# Redesigning a minibinder against a DeoR family regulator

The binder covers an exposed strand and neighbouring helices on a DeoR family transcriptional regulator from Bacilli. This surface offers backbone groups for strand pairing, along with a methionine and a phenylalanine bordered by glutamates and other polar residues.

Target sequence: FQYREISHKEKHTLNIEEKRHIAQLAANIIEEGDTIFLGPGPTVESFAEEINNQRLSVVTNCLPVFNILLKQKSETFKVFLLGGEMRQVTESFVGEVTNTSLEKMHFSKMFFSANGNREDDVMTSTVEEAYTQRLAISRSVEQYLLLDSSKIGKEDFSVFCQLSQLTAVITDKKDEEKVSQLAKWTEIIN

Starting minibinder, 64 residues: MIFGGLPSPLFVIFRRGDDVDSLEEAVELFKEYIRKYTDPDDYTFEASEDEDGKIWLRIEFKDQ

In silico complex, binder last:
Amino acid sequence: FQYREISHKEKHTLNIEEKRHIAQLAANIIEEGDTIFLGPGPTVESFAEEINNQRLSVVTNCLPVFNILLKQKSETFKVFLLGGEMRQVTESFVGEVTNTSLEKMHFSKMFFSANGNREDDVMTSTVEEAYTQRLAISRSVEQYLLLDSSKIGKEDFSVFCQLSQLTAVITDKKDEEKVSQLAKWTEIIN
Amino acid sequence: MIFGGLPSPLFVIFRRGDDVDSLEEAVELFKEYIRKYTDPDDYTFEASEDEDGKIWLRIEFKDQ
Repeated sequence: FQYREISHKEKHTLNIEEKRHIAQLAANIIEEGDTIFLGPGPTVESFAEEINNQRLSVVTNCLPVFNILLKQKSETFKVFLLGGEMRQVTESFVGEVTNTSLEKMHFSKMFFSANGNREDDVMTSTVEEAYTQRLAISRSVEQYLLLDSSKIGKEDFSVFCQLSQLTAVITDKKDEEKVSQLAKWTEIIN
Repeated sequence: MIFGGLPSPLFVIFRRGDDVDSLEEAVELFKEYIRKYTDPDDYTFEASEDEDGKIWLRIEFKDQ
């Protein structure tokens, strides 16, 4: 095993216990009857696996998240997928079509991921992903960032929000020193 | 068992040359993404290309 040869599939399995911990914490935040938005990414996919509410409405721009939740669909558990320009790597949708749909919606809670942060700045890889995520944040009452401790302090190209604007960051306990650095900006759930 | 469905219509956009090389390829690619979760034959697929080289899929559930 070498770090330079870690495949995209292997990156999806990294920190699996940390992702499960975060996912279980996030699932406890959902209330029956909520209308929520779920962003893309492996941590949000792990969260989707843990959702077991009887009454919930979910909107996502992420095909994998949509497909995970379809297995739970019922008369009271609704799942909706926003279309748009497809990003094959993340199997998610961005761009004007996606954004126009989001502008017409409002959510009680949003759960999303990021590639990292620099101080108060929360970061992702592309401007298009940043814009769509920023829009979903503005349409939500509460915003929960799912960020495992290995991502804390990692920088990326595009800033899409500030930690201080969020309701909380949901993380693990694997690196408590890094987690404490987030606590000066926002509420921590771990 | 009650199933939720894709929004109707659902718009999916691919870029010619980056993602796919034809309208047929775009339709088949998206059918493969959804096949493991639903039956693509339950949907109609209309494909067109705009002047910027974006391929638009309009997907509608047949029971609507």

Initially, F11 and I13 on the binder's first strand pair with the target backbone at G84 and M86. The binder's first helix adds F30, Y33 and Y37 to the interface. All structures and binding effects here come from computer modelling, and none is measured.

## Round 1: L10A and I13T

L10A with I13T, compared with the starting design, is predicted to reduce affinity sharply. Both sit on the first strand, where L10 grazes target L81 to G83 and I13 rests against target G84, E85 and V97. The variant has no reliable bound arrangement. Losing nonpolar bulk is a plausible cause, though neither change can be singled out.

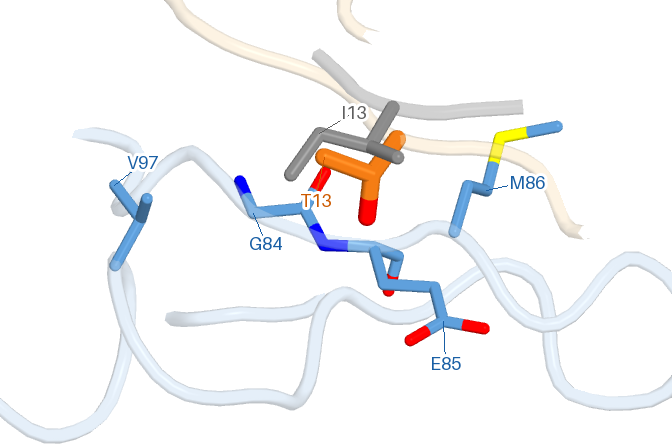
I13T beside target G84, E85, M86 and V97, with the old side chain gray, the new one orange and target residues blue. In every panel, a dashed line is a polar contact in that particular model; the text goes by what most predictions agree on, which may be fewer bonds.

## Round 2: F30W

Applied to this binder, F30W is predicted to be roughly neutral for binding. Helix residue F30 touches target M86, and the larger tryptophan also reaches target L63 and F93. The binder shifts: P7 meets target F66 and Y33 hydrogen-bonds to target E91, but target M86 loses its backbone bond to I13 and its contact with F14. Gains and losses appear to cancel, and F30 stays.

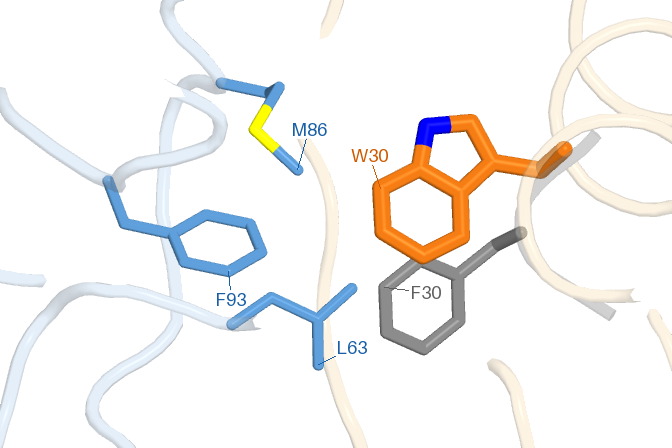
F30W with target L63, M86 and F93.

## Round 3: L29Y and Y37L

Following L29Y and Y37L in the helix, the complex shows essentially unchanged predicted binding. Y29 lies against target M86 and Q88, where leucine only brushes Q88, while position 37 trades target N67 for F66. Binder G5 and L6 also engage target L81, and R15 leans on target E85. The extra contacts bring no clear advantage, so the starting sequence remains the working design.

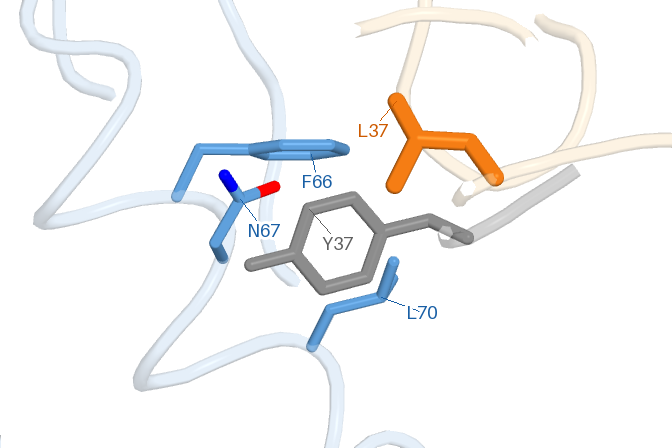
Y37L near target F66, N67 and L70, with the old binder laid onto the new pose.

## Round 4: F30A, Y33N and Y37K

Together, F30A, Y33N and Y37K are predicted to lower affinity greatly. The original helix residues cover target M86, E91 and N67, and the variant cannot be placed with confidence. Replacing three aromatic rings with small or polar side chains probably strips away much of the helix's binding face.

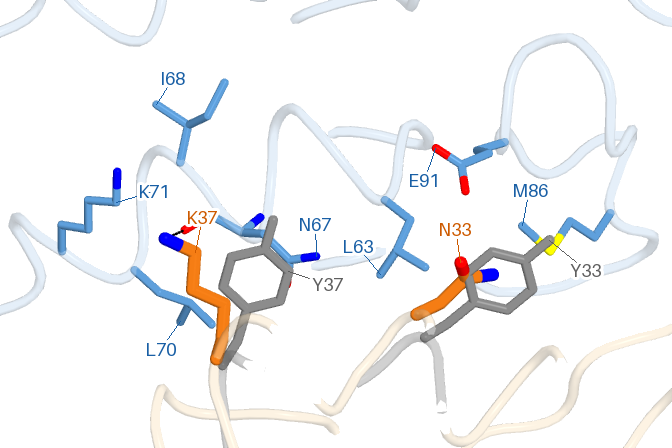
Y33N and Y37K amid target residues including L63, N67, M86 and E91.

## Round 5: I2L

In this binder, I2L is predicted to benefit binding. Neither isoleucine nor leucine at this loop position keeps a steady hold on the target, so the contacts do not explain the gain. I2L enters the working design.

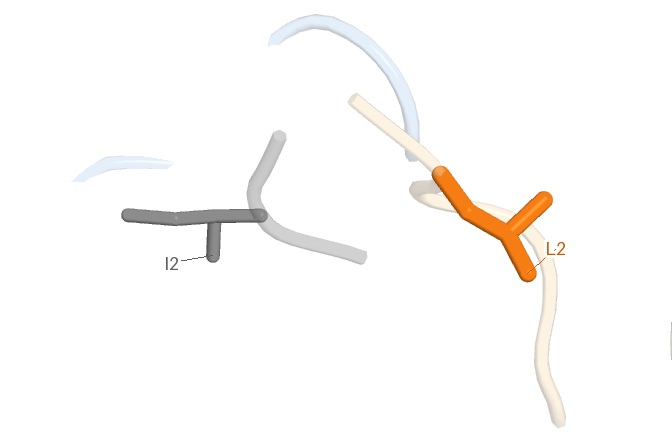
I2L, with the old binder laid onto the new pose and no target residue close enough to draw.

## Round 6: R15Y, L29K and Y33A

After R15Y, L29K and Y33A, modelled binding is severely impaired. In the working design, R15 forms a salt bridge with target E85 and L29 skims target Q88. Y33 nestles against target M86, Q88 and E91 and hydrogen-bonds to Q88. No dependable complex emerges for the variant, perhaps because it gives up both the charge pair and the tyrosine's packing.

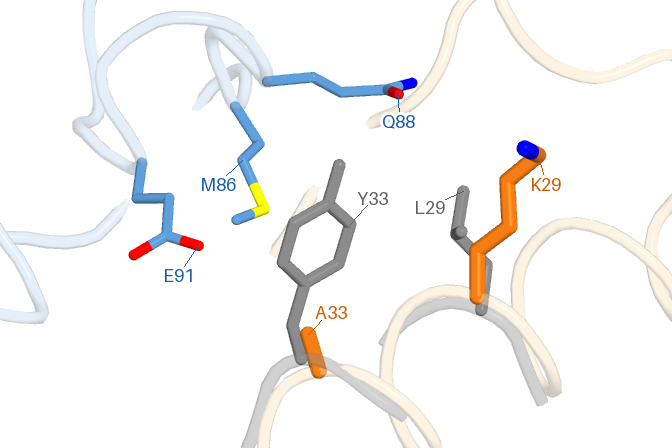
Y33A and L29K near target M86, Q88 and E91, with the variant laid onto the earlier pose.

## Round 7: I13F

I13F, compared with the working design, is predicted to reduce affinity drastically. I13 makes backbone hydrogen bonds to target G84 and M86 while fitting against G84 and E85. Phenylalanine is also hydrophobic, yet it leaves the binder without a convincing placement. This isolated change suggests that shape matters: the ring may be too bulky for the strands to pair.

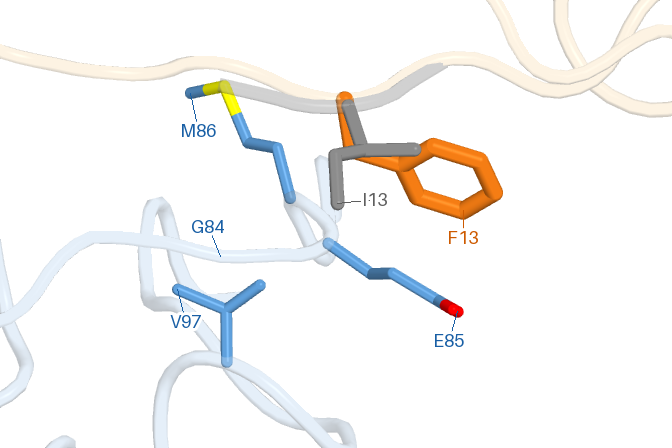
I13F laid onto the earlier pose, beside target G84, E85, M86 and V97.

## Round 8: F3L, F30I and Y33F

Applied together, F3L, F30I and Y33F are predicted to be highly detrimental. Loop residue F3 has no lasting target contact, whereas F30 sits against target M86 and F93, and Y33 hydrogen-bonds to target Q88. The variant's binding mode is unresolved. The helix changes are the likelier cause, since they remove a contacting ring and the tyrosine hydroxyl.

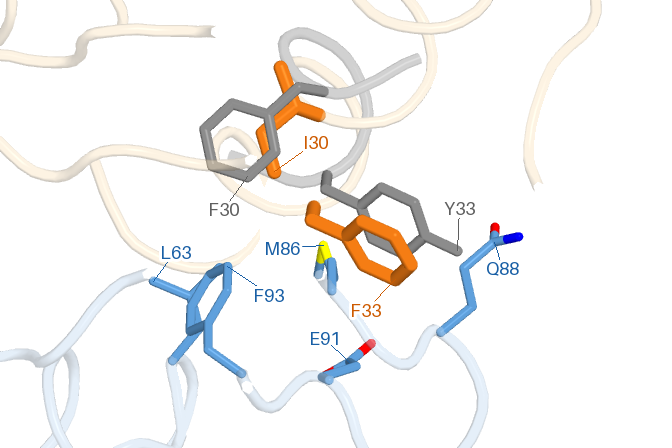
Y33F and F30I with target L63, M86, Q88, E91 and F93.

## Round 9: R15H and D63E

Following R15H and D63E, the complex shows improved predicted binding. On the first strand, H15 replaces arginine's salt bridge to target E85 with a hydrogen bond. Loop position 63 has no steady partner on the target before or after. The shorter, less flexible histidine may cost less to hold in place, but its effect is not isolated. Both changes carry forward.

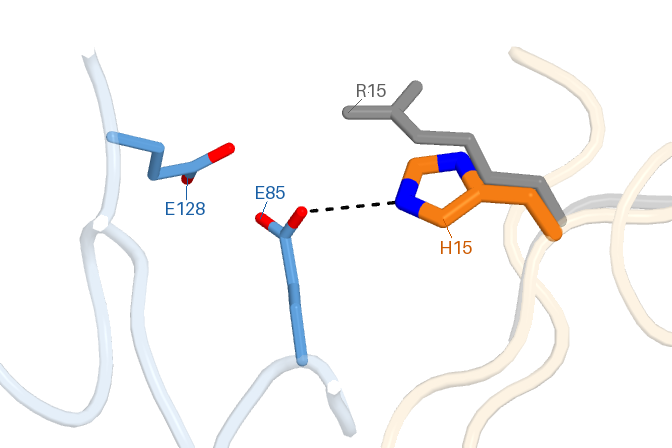
R15H with target E85 and E128.

## Round 10: F30I and Y33F

F30I with Y33F is predicted to leave affinity far below that of the working design. Again there is no trustworthy bound structure, so this pair is enough without F3L. Branched isoleucine may cover target M86 and F93 poorly, and phenylalanine lacks tyrosine's hydroxyl for bonding to target Q88. Which matters more remains open.

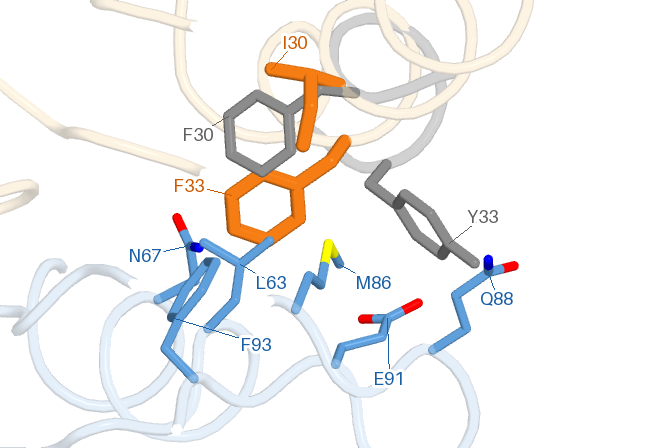
Y33F and F30I laid onto the earlier pose, near target residues including M86, Q88, E91 and F93.

## Round 11: F3L and F11H

In this binder, F3L with F11H is predicted to be detrimental to binding. L3 gains a backbone hydrogen bond to target K73, and H11 keeps the strand's backbone bond to target G84, so the contacts do not account for the decline. Histidine may simply favor a strand less than phenylalanine does. Neither change is kept.

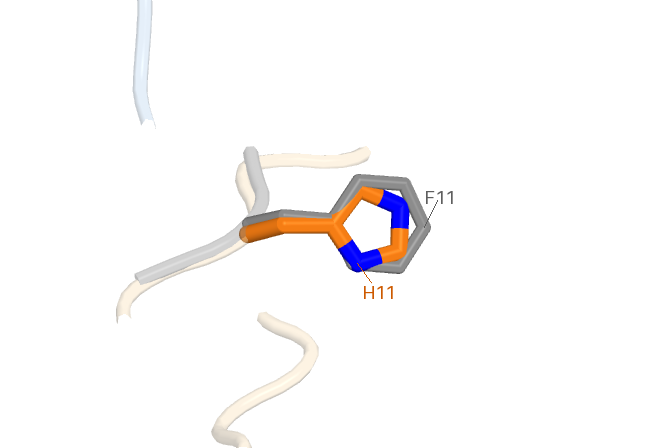
F11H, with no target residue near enough to draw.

## Round 12: F3P, L29Y and Y33N

With F3P, L29Y and Y33N, the complex shows impaired computed binding. P3 grazes target L70, Y29 contacts and hydrogen-bonds to target Q88, and I13 reaches target V97. N33 still touches target M86 and bonds to E91, but both it and binder D19 lose the hydrogen bonds to target Q88. Y29 may compensate only partly for the missing ring at 33.

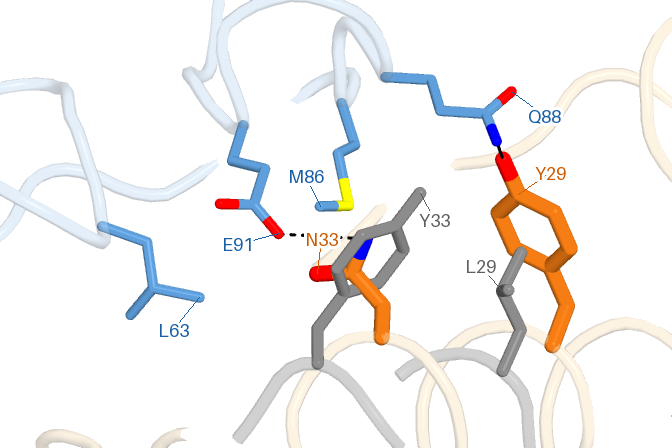
Y33N and L29Y with target L63, M86, Q88 and E91.

## Round 13: G5F, F11H and I13H

G5F, F11H and I13H together are expected to cut affinity steeply. Loop residue G5 lies lightly against target F66, K73, V79 and F80, while F11 and I13 provide the strand pairing. The variant finds no reliable position. A polar ring at 13 may fit badly, echoing I13F, although added bulk at 5 or histidine at 11 could contribute.

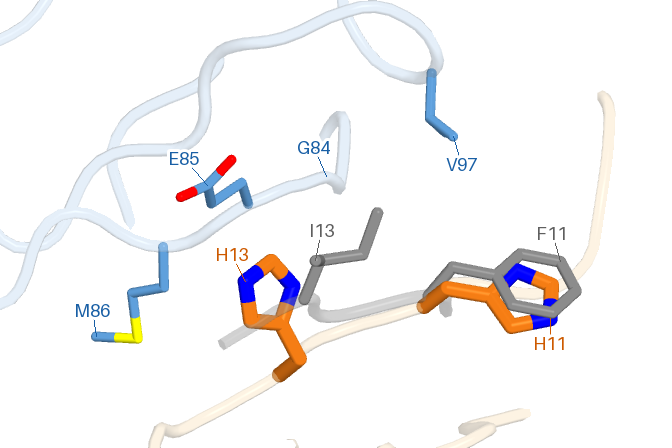
I13H and F11H with target G84, E85, M86 and V97.

## Round 14: L10E and K36R

Applied to the working design, L10E and K36R are predicted to be very harmful to binding. L10 rests on target L81, and helix residue K36 forms a salt bridge with target E91. How the variant would sit is uncertain. Arginine preserves the positive charge, so the stronger suspect is glutamate, which is costly to bury against a leucine.

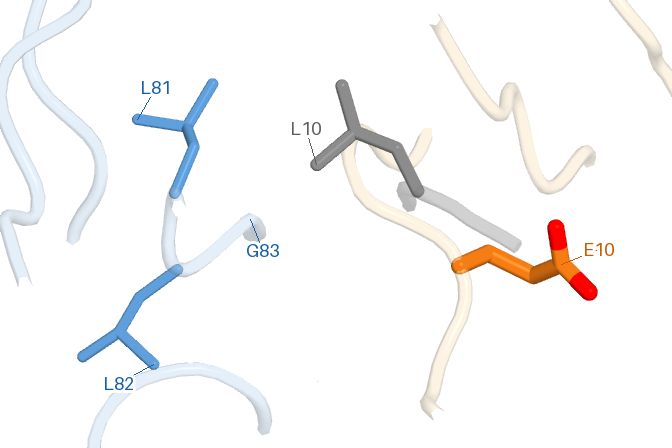
L10E with target L81, L82 and G83.

## Round 15: F3A, F11T and S48T

Following F3A, F11T and S48T, predicted binding improves. T11 retains the backbone bond to target G84, while position 3 in the loop and 48 on the second strand still make no steady target contact. Threonine suits strands, and shedding exposed aromatic rings may help, but the contacts themselves offer no explanation. All three changes join the working design.

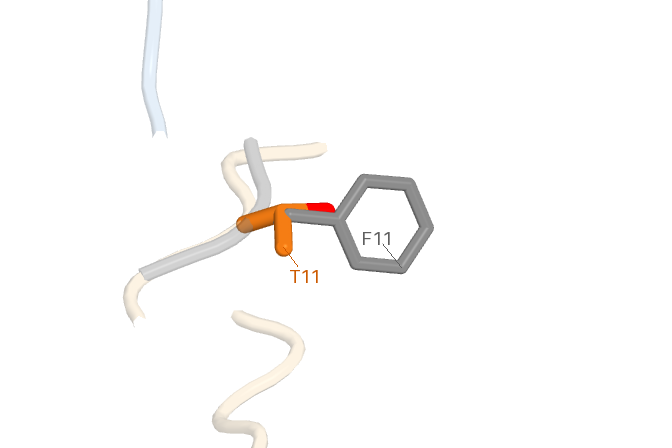
F11T, with no target residue within drawing range.

## Round 16: L29R

L29R, compared with the working design, is predicted to reduce affinity. Either side chain only brushes target Q88, and the differences appear elsewhere. Binder H15 settles against target E85 and K54 pairs with target E96. However, I13 loses its backbone bond to target M86, F14 leaves that methionine, and Y33 lifts off target E91. Those central contacts seem to outweigh the gains, and L29 stays.

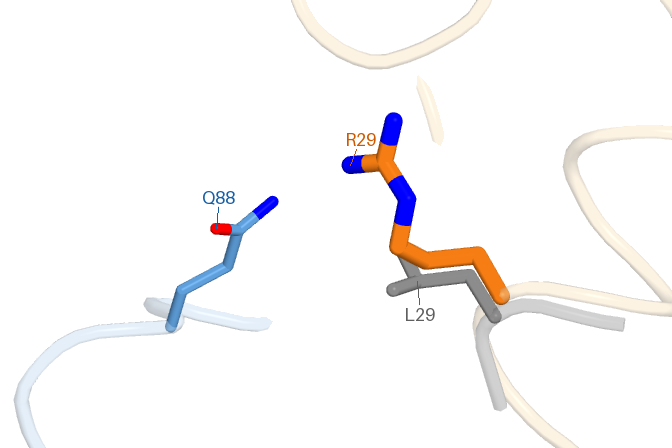
L29R with target Q88.

## Round 17: T11D, V12I and K36E

Applied to this binder, T11D, V12I and K36E are predicted to be strongly detrimental. D11 keeps the backbone bond to target G84, but I12 touches only target F93, where valine also meets M86. E36 loses the salt bridge to target E91 and may repel it. Binder F30 also leaves target M86 and F93, and G5 loses its bond to target N67. No single change can be blamed, and none is kept.

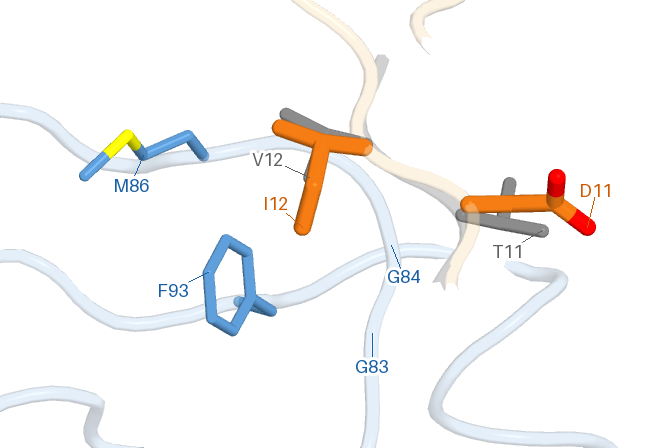
V12I and T11D with target G83, G84, M86 and F93.

## The resulting design

The best design comes from round 15 and carries I2L, F3A, F11T, R15H, S48T and D63E. It is predicted to bind far better than the start, with a confidently modelled interface.

Final sequence: MLAGGLPSPLTVIFHRGDDVDSLEEAVELFKEYIRKYTDPDDYTFEATEDEDGKIWLRIEFKEQ

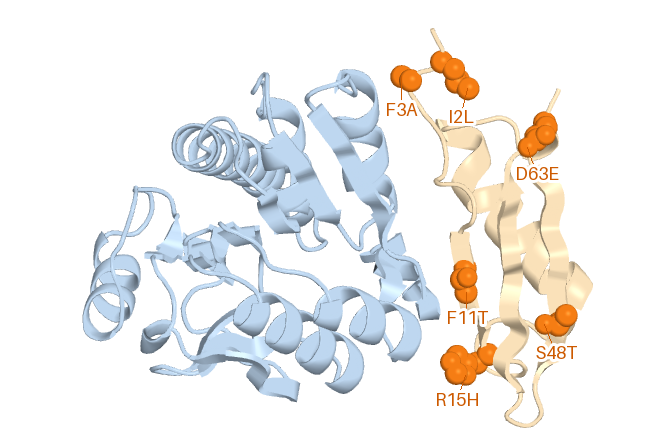
The whole final complex, with the target pale blue, the binder pale orange and side chains that differ from the start as orange spheres.

## What this target wants from a binder

The predictions favor a strand that pairs with target G84 and M86 through binder positions 11 and 13. Isoleucine suits 13, where phenylalanine alone is enough to undo the modelled complex. Position 11 binds through its backbone and accepts threonine or phenylalanine, while variants with histidine or aspartate fare worse. Nonpolar L10 covers target L81, helped by binder P7.

Around target M86 and F93, the favored side chains are the binder's V12, F14, an aromatic ring at 30 and tyrosine at 33, which also hydrogen-bonds to target Q88. At the rim, binder H15 and K54 meet target E85, D19 meets target Q88, and positive K36 pairs with target E91.

The predictions argue against rings at 13, arginine at 29, acids at 10 or 36, and trimming the side chains at 30 and 33, though only the phenylalanine at 13 and the arginine at 29 are tested alone. They favor preserving the strand pairing and the packing around target M86 over adding contacts at the edges.